# Side-chain swaps in a nanobody against a Gemmatimonadota HMA domain-containing protein

Target sequence: MAEPKECGCHVRPLEPKAVPPDRATVTACLAVWGMGCPNCATRVRNALVGLQGVAATYVSLAPPIASVRYDPASVTESDLIAAVAGAAAGTSHEYWARILL

Starting nanobody sequence: QVQLQESGGGLVQAGGSLRLSCAASGSSYSFDAMGWYRQAPGKEREFVAGIKNDGSTNYADSVKGRFTISRDNDTVYLQMNSLKPEDTAVYYCAALLIVYDEGVRVYQYWGQGTQVTVSS

In silico complex, binder last:
């Protein structure tokens, strides 16, 4: 099995914003296309955790998924999909997400 | 076991054309997305073109108007016109598969790559 290559610019993980525990009541799971290395996963994680109302995010390369716990009054599923796509902004990458249910 | 096999790479003069193909085998399911990435020596792998199962396409800015992605079932193609030396790279096919079976399983597959060399 080929080892993943470094995907370019190093990305520092962002810290989660404080969200009251009783407000972040929904967890979404997303399939994520286009992540080829750990930097890609960190970009996607940072974009998701950067949304107002996201309490926790976990991103995996294999399987290529993201798990997001969030406040549904502040964040929509469309916001999650847009955040993943936007994580590629300013890079030579392209990410795409689909909500899994 | 899913395998992606690229073909169609080679040496071509600037201004020329090539058509890449990627045949997928070993899947009982249609892929949710297929596409192409490329990697030049000393550079990071970059997105070239993608096509989703709803038929929508997207392209890197550097190839818009010159490259066209298309799909026929489990085969994806990349028509590359007006090639430039900066298009020289190993081109990788990629595919995303989401299986709704007794649960949800998500897979990303990569081909081994095909060399495209554009001489000036």
């Amino acid at each position: 099995m080929a080892e993943p290559k470094e995907c370019g610019c190093h990305v520092r993980p962002l810290e989660p914003k404080a969200v009251p525990p009783d407000r972040a009541t929904v967890t979404a799971c997303l399939a994520v296309w286009g992540m080829g290395c750990p930097n890609c996963a960190t970009r996607v994680r940072n974009a998701l955790v950067g949304l107002q109302g996201v309490a926790a995010t976990y991103v995996s390369l294999a399987p290529p998924i993201a798990s997001v716990r969030y406040d549904p009054a502040s964040v929509t599923e469309s916001d999650l999909i847009a955040a993943v796509a936007g994580a590629a902004a300013g890079t030579s990458h392209e990410y795409w997400a689909r909500i899994l249910l | 076991q899913v395998q992606l096999q690229e073909s169609g790479g080679g040496l071509v003069q600037a201004g020329g054309s090539l058509r890449l193909s990627c045949a997928a085998s070993g899947s009982s399911y249609s892929f949710d997305a297929m596409g192409w990435y490329r990697q030049a020596p000393g550079k990071e792998r970059e997105f070239v073109a993608g096509i989703k199962n709803d038929g929508s396409t997207n392209y890197a800015d550097s190839v818009k108007g010159r490259f066209t992605i298309s799909r026929d079932n489990d085969t994806v193609y990349l028509q590359m016109n007006s090639l430039k030396p900066e298009d020289t790279a190993v081109y990788y096919c990629a595919a995303l598969l989401i299986v709704y079976d007794e649960g949800v399983r998500v897979y990303q597959y990569w081909g081994q790559g095909t060399q495209v060399t554009v001489s000036s």

The target is an HMA domain-containing protein from Gemmatimonadota, possibly a single domain of it. The site spans strands bearing target A31, W33, I65, W96 and R98, and loops that include G34, P64, S92 to E94 and L100. The nanobody meets it with all three complementarity-determining regions (CDRs) and with framework residues such as Y37 and F47. Numbering is sequential along each chain and follows no antibody scheme.

All structures and binding outcomes here are computed, not measured. Each trial makes a swap in the best design so far, and the swap is carried forward only where stated.

## CDR3 against the target strands

Trial 1 makes the swap I98F in CDR3, where the isoleucine rests against target A31 and L100. Once I98F is introduced, the predicted interaction weakens sharply. The variant cannot be placed reliably on the target, so its contacts are unknown. A rigid ring may fit poorly in space that suits a compact, branched side chain.

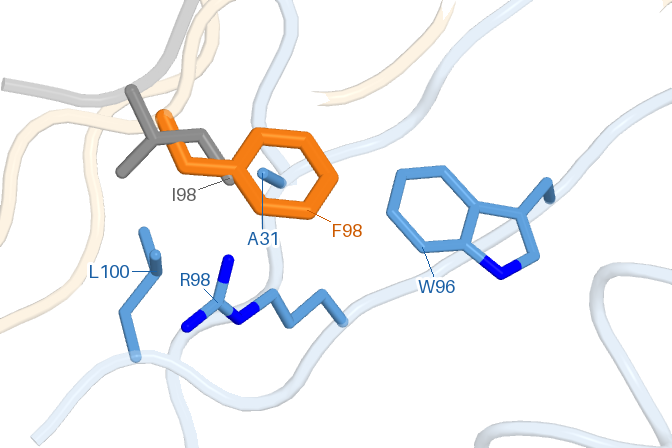
Binder I98F is laid onto the earlier design's pose, with the old side chain gray, the new one orange, and target A31, W96, R98 and L100 blue. In every panel, a dashed line is a polar contact in that particular model; some don't hold up in repeat predictions, and the text doesn't count them.

Trial 2 tests L96R, replacing a CDR3 leucine that lies against target W33 and W96. Within the binder, this change greatly decreases predicted affinity. No dependable binding geometry emerges. A likely difficulty is the cost of burying a long, charged side chain in a hydrophobic spot.

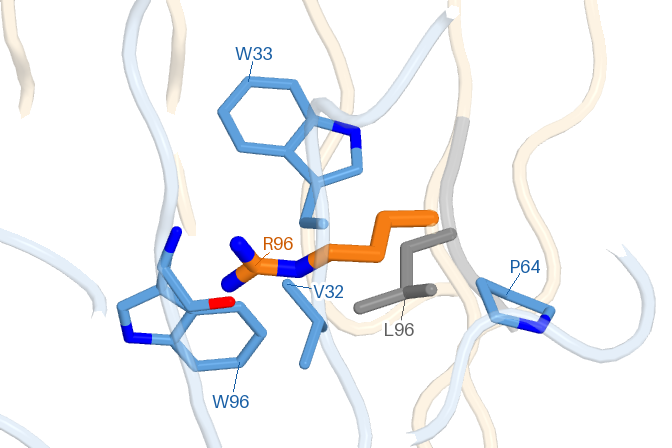
Binder L96R is laid onto the earlier design's pose beside target V32, W33, P64 and W96.

Trial 3, L96Y, offers the same two target tryptophans an aromatic neighbor in place of leucine. Its effect on modelled binding is to weaken it severely. The resulting pose is uncertain. Although tyrosine can stack with tryptophan, its ring and polar hydroxyl may be hard to accommodate here.

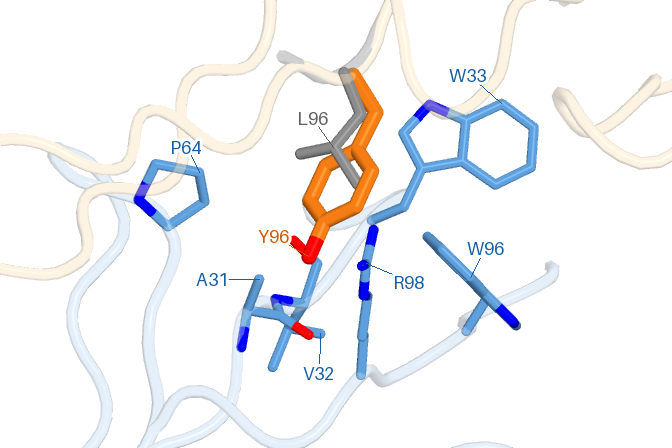
Binder L96Y is superimposed on the earlier pose near target V32, W33, P64 and W96.

Trial 4 returns to the binder isoleucine beside target A31 and L100 with I98Y. In predicted binding, the variant underperforms the best design so far. It has no trustworthy pose, again suggesting that a ring suits this position poorly. Why tyrosine costs less than phenylalanine is unclear.

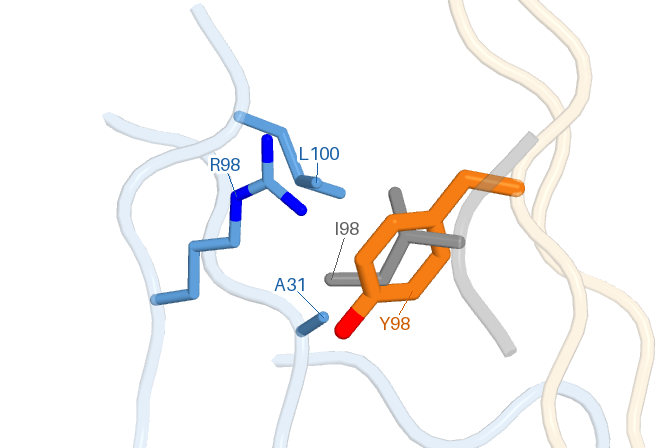
Binder I98Y is shown with target A31, R98 and L100.

Trial 5, L96G, removes the leucine side chain that meets target W33 and W96. With glycine in place, the computed interaction becomes much weaker. The complex has no well-defined arrangement. Glycine probably leaves a hydrophobic gap and may also loosen the base of CDR3.

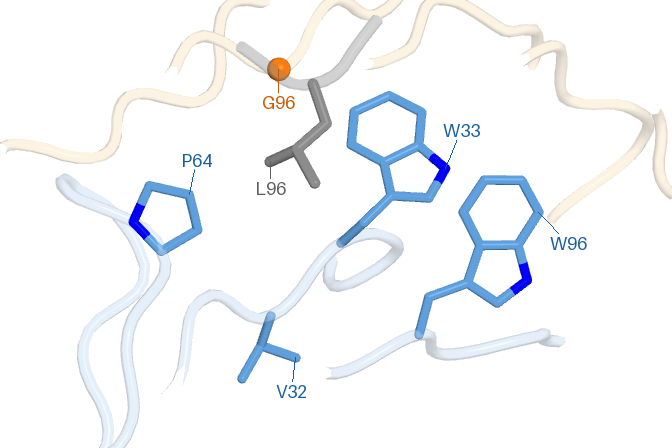
Binder L96G is shown with target V32, W33, P64 and W96.

## CDR1 and CDR2 near target W33, W96 and R98

Trial 6 introduces A33M in CDR1, where the alanine touches target W33 and W96. The change increases the binder's predicted affinity and is carried forward. Methionine contacts the same tryptophans, and its longer, flexible chain probably covers their rings more fully. Elsewhere, binder Y37 gains a hydrogen bond to the target G34 backbone and binder A94 meets target W33, while binder E44 and L96 lose contact with target C7 and W96, respectively.

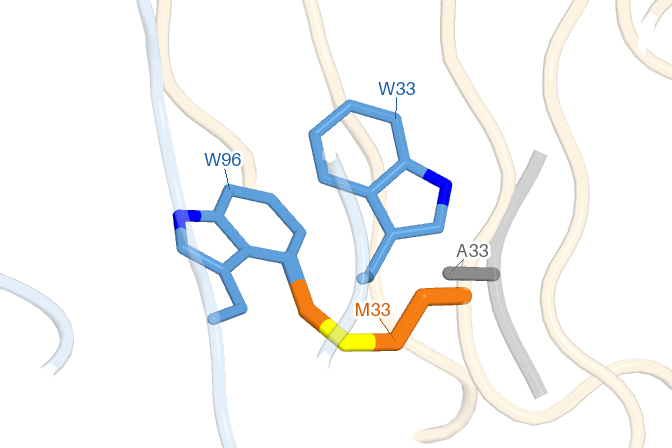
Binder A33M is shown with target W33 and W96.

Trial 7 makes N53D in CDR2, at an asparagine that only grazes target R98. What N53D does to predicted binding is strengthen it, and it joins A33M in the best design so far. The aspartate forms a salt bridge with target R98, which binder M33 now also contacts. The gain plausibly comes from adding a complementary charge with almost no change in size.

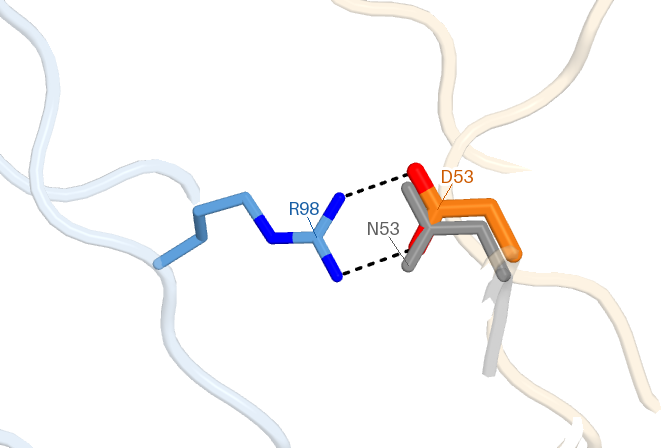
Binder N53D is shown with target R98.

## The hydrophobic patch and its borders

Trial 8 tests V106Y at a CDR3 valine nestled among target A31, P64, I65 and L100. In modelled binding, the variant falls far behind the best design so far. No reliable pose is found. Tyrosine is probably too large for the nonpolar recess that valine occupies.

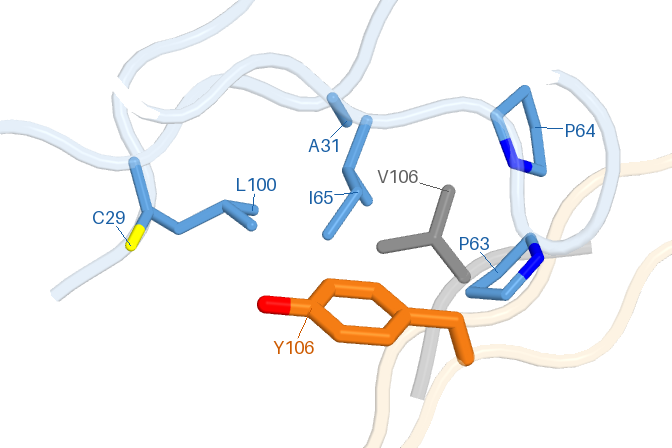
Binder V106Y is shown with target C29, A31, P63, P64, I65 and L100.

Trial 9, M34Q, alters a CDR1 methionine with only marginal contact to target W33 and W96. Once the swap is made, the predicted interaction persists essentially unaltered, and methionine is retained. Glutamine is just as peripheral to the two rings, which may explain why its added polarity matters little.

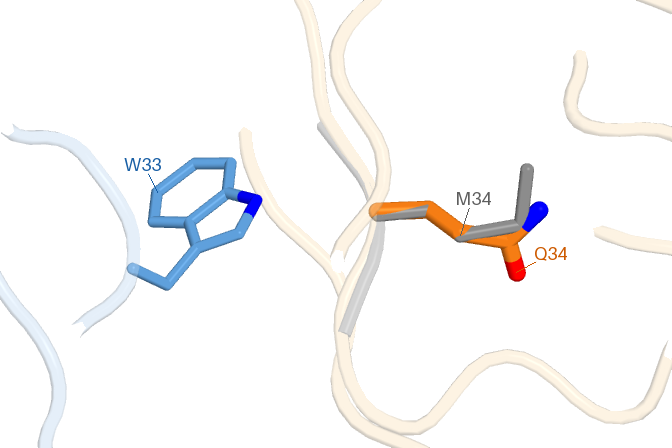
Binder M34Q is shown with target W33.

Trial 10 makes L96M at a leucine that, in the current design, sits against target V32 and W33. This change decreases the binder's expected affinity. Methionine keeps both contacts and reaches target P64, but binder Y37 loses its hydrogen bond to the target G34 backbone. The extra reach apparently does not make up for leucine's branched shape.

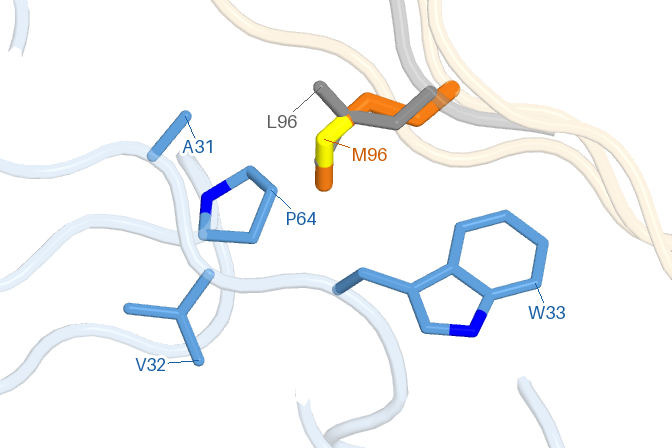
Binder L96M is shown with target A31, V32, W33 and P64.

Trial 11, Y100V, replaces a CDR3 tyrosine that leans on the target's terminal L101 and hydrogen-bonds to its backbone. The effect on computed binding is to weaken it. Valine makes no lasting contact with the target, although binder E46 picks up target S92. The shorter side chain probably cannot reach the terminus, and it has no hydroxyl to offer.

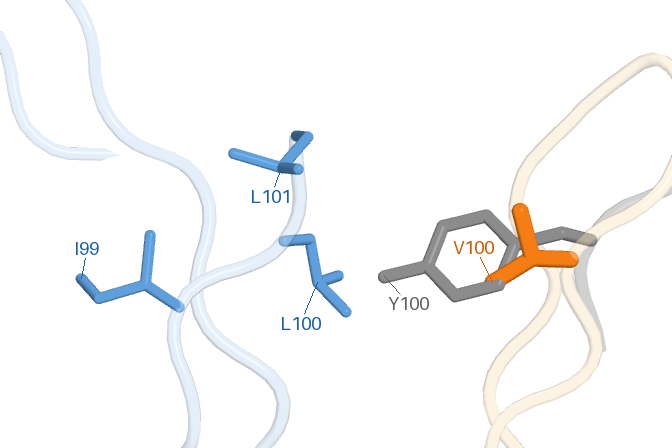
Binder Y100V is shown with target I99, L100 and L101.

Trial 12, V106L, adds one carbon to the side chain lodged among target A31, P64, I65 and L100. The variant is predicted to underperform the best design so far by a wide margin. Leucine loses target I65 while keeping the others. Binder M33 parts from target R98, and hydrogen bonds vanish between binder Y37 and target E94 and between binder R45 and target S92. New contacts from binder E44 to target C37, N39 and R43 do not compensate. The recess seems so snug that a modest change of shape disturbs distant parts of the interface.

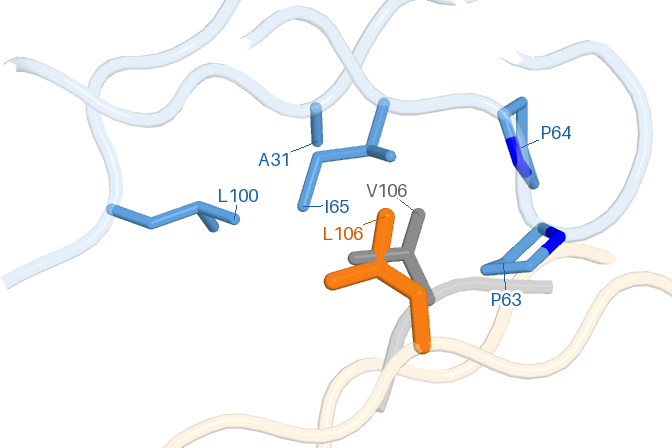
Binder V106L is shown with target A31, P63, P64, I65 and L100.

## The target's C-terminal segment

Trial 13 introduces D32G in CDR1, where the aspartate forms a salt bridge with target R98. Once D32G is in place, the modelled interaction weakens greatly. Glycine has no stable target contact, and the binder shifts. Binder M33, Y37 and R45 lose their respective links to target R98, E94 and S92, while binder E44 meets target C7 and C37 and binder L96 meets target P64. The salt bridge probably helps set the binder's orientation, though glycine's flexibility could also contribute.

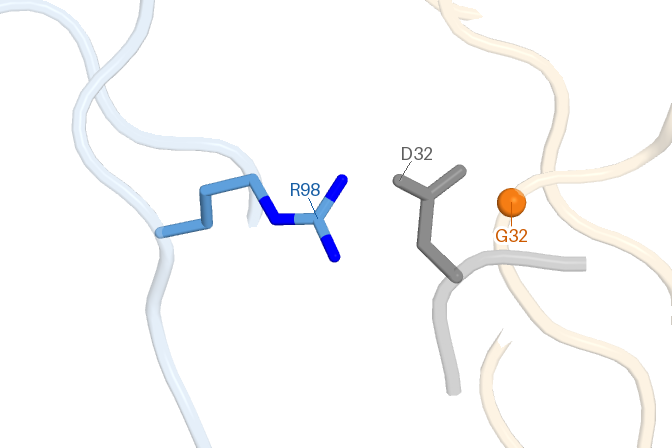
Binder D32G is shown with target R98.

Trial 14, Y100F, takes the hydroxyl from the tyrosine that contacts target L101 and bonds to its backbone. Within the binder, this change lowers predicted affinity steeply. Phenylalanine no longer holds target L101 and merely brushes target L100, suggesting that the hydroxyl anchors the ring at the terminus. The contacts do not explain why it fares worse than valine.

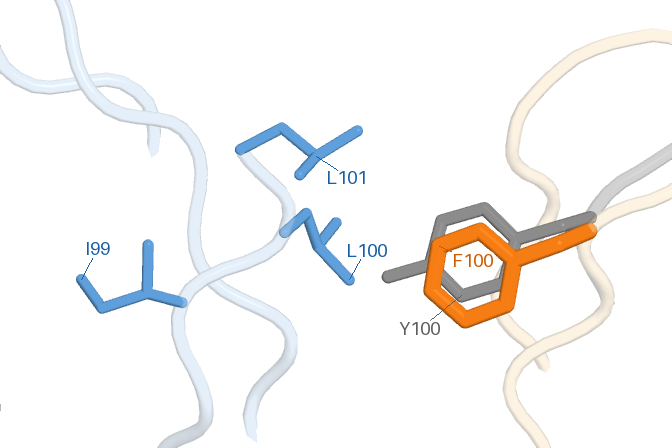
Binder Y100F is shown with target I99, L100 and L101.

## Around the target tryptophans

Trial 15 tests L96F at the leucine adjoining target V32 and W33. What this swap does to predicted binding is weaken it. Phenylalanine keeps only target W33. Binder D32 and I98 gain contact with that tryptophan and binder F47 with target W96, but binder Y37 loses target W33 and G34, and binder M33 loses target R98. The ring appears to force its neighbors into a less favorable arrangement.

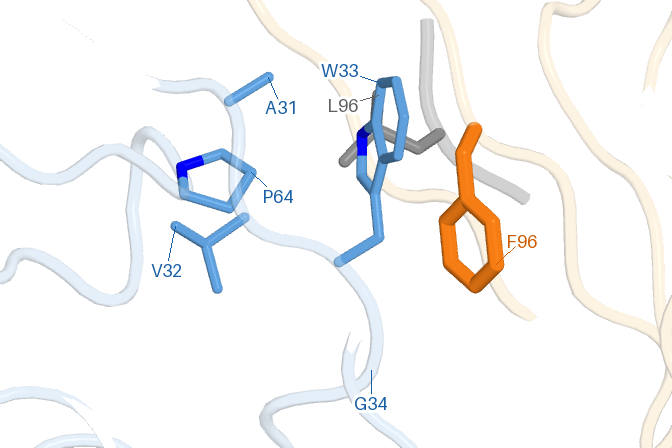
Binder L96F is shown with target A31, V32, W33, G34 and P64.

Trial 16, K52S, shortens a CDR2 lysine that lies along target W96. In computed binding, the variant trails the best design so far. Serine scarcely reaches target W96 and R98, and the pose moves. Binder Y37, R45 and F47 lose hydrogen bonds to the target's S92 to E94 loop, as new framework contacts form at target G34, G36 and C37. Lysine's long chain likely gives the tryptophan a packing surface that serine cannot supply.

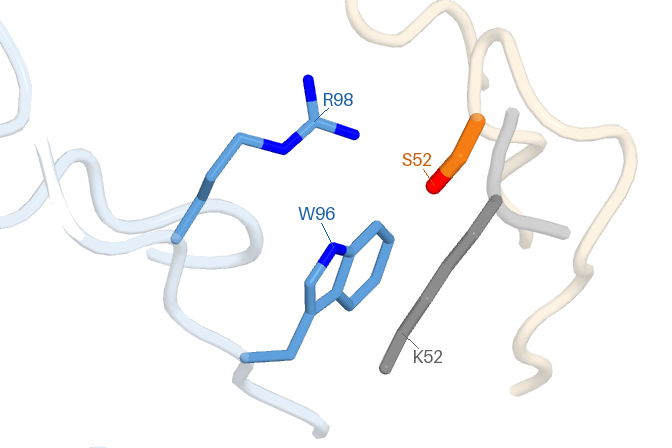
Binder K52S is shown with target W96 and R98.

Trial 17, L96A, trims the side chain touching target V32 and W33 to a methyl group. Once alanine is introduced, the predicted interaction is far weaker. Alanine still meets target W33 but not V32. Binder N58 gains target W96, while binder M33, Y37 and R45 lose their respective links to target R98, E94 and S92. As with glycine, the space is probably underfilled.

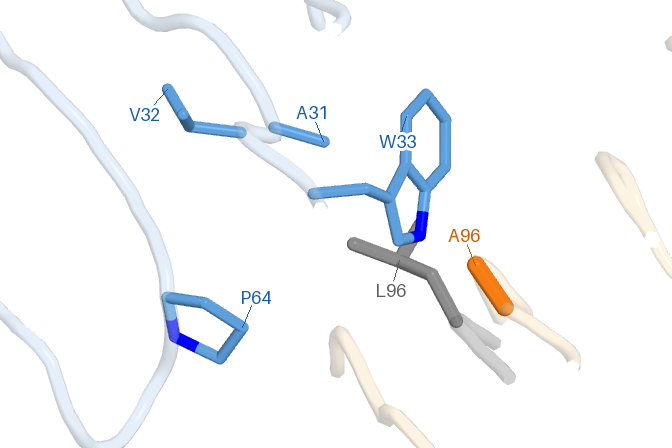
Binder L96A is shown with target A31, V32, W33 and P64.

Trial 18 makes A94L at the base of CDR3, where the alanine contacts target W33. The change increases the binder's predicted affinity and is kept. Leucine sits against the same tryptophan, while binder Q108 gives up its contact with that residue. The larger aliphatic group plausibly fills spare room beside the ring.

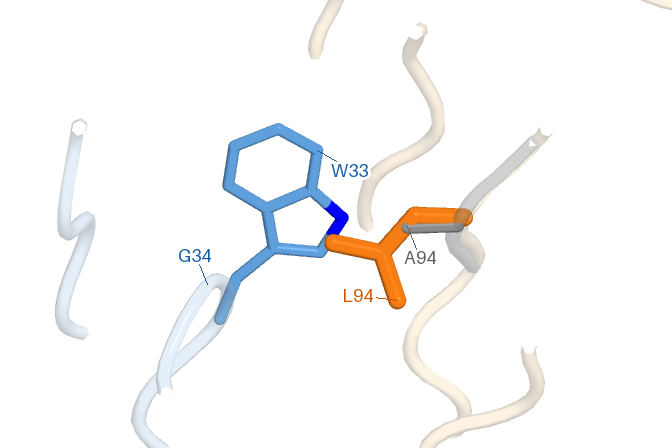
Binder A94L is shown with target W33 and G34.

Trial 19, M33W, replaces the CDR1 methionine that spans target W33, W96 and R98. Its effect on modelled binding is to weaken it drastically, so methionine stays. The variant settles into no credible pose. A position that accepts alanine and prefers flexible methionine probably lacks room for a rigid double ring.

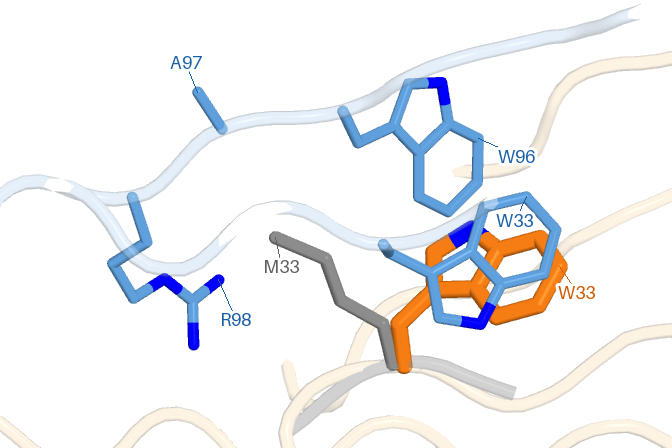
Binder M33W is laid onto the earlier design's pose beside target W33, W96, A97 and R98.

## The interface as a whole

The best design overall carries A33M, N53D and A94L. Its predicted binding is far better than that of the starting nanobody, and its interface is modelled with confidence.

Final sequence: QVQLQESGGGLVQAGGSLRLSCAASGSSYSFDMMGWYRQAPGKEREFVAGIKDDGSTNYADSVKGRFTISRDNDTVYLQMNSLKPEDTAVYYCLALLIVYDEGVRVYQYWGQGTQVTVSS

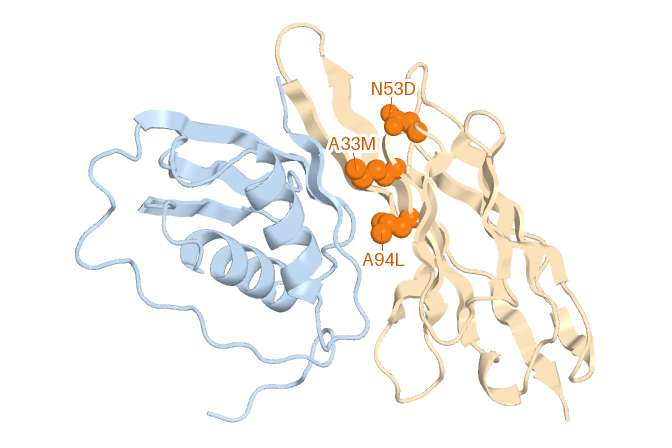
The final complex is shown with the target pale blue, the binder pale orange, and the A33M, N53D and A94L side chains as orange spheres.

The predictions favor a binder that covers target W33 and W96 with closely fitted hydrophobic side chains: methionine at binder position 33 and leucines at 94 and 96, supported by the long chain of K52. On the neighboring patch around target A31 and L100, they favor the compact, branched binder residues I98 and V106.

Around this core, the preferred design pairs two binder aspartates, D32 and D53, with target R98 and keeps binder Y100 at the target's C terminus. It also preserves hydrogen bonds from binder Y37, R45 and F47 to the target's S92 to E94 loop, although these framework positions are not tested directly.

The predictions argue against aromatic rings at binder positions 33, 96, 98 and 106, against even leucine at 106, and against every replacement tried for binder L96. They also disfavor removing the charge of binder D32, the length of K52 or the hydroxyl of Y100. What they reward is moderate nonpolar growth where an alanine faces a target tryptophan, and a negative charge within reach of target R98.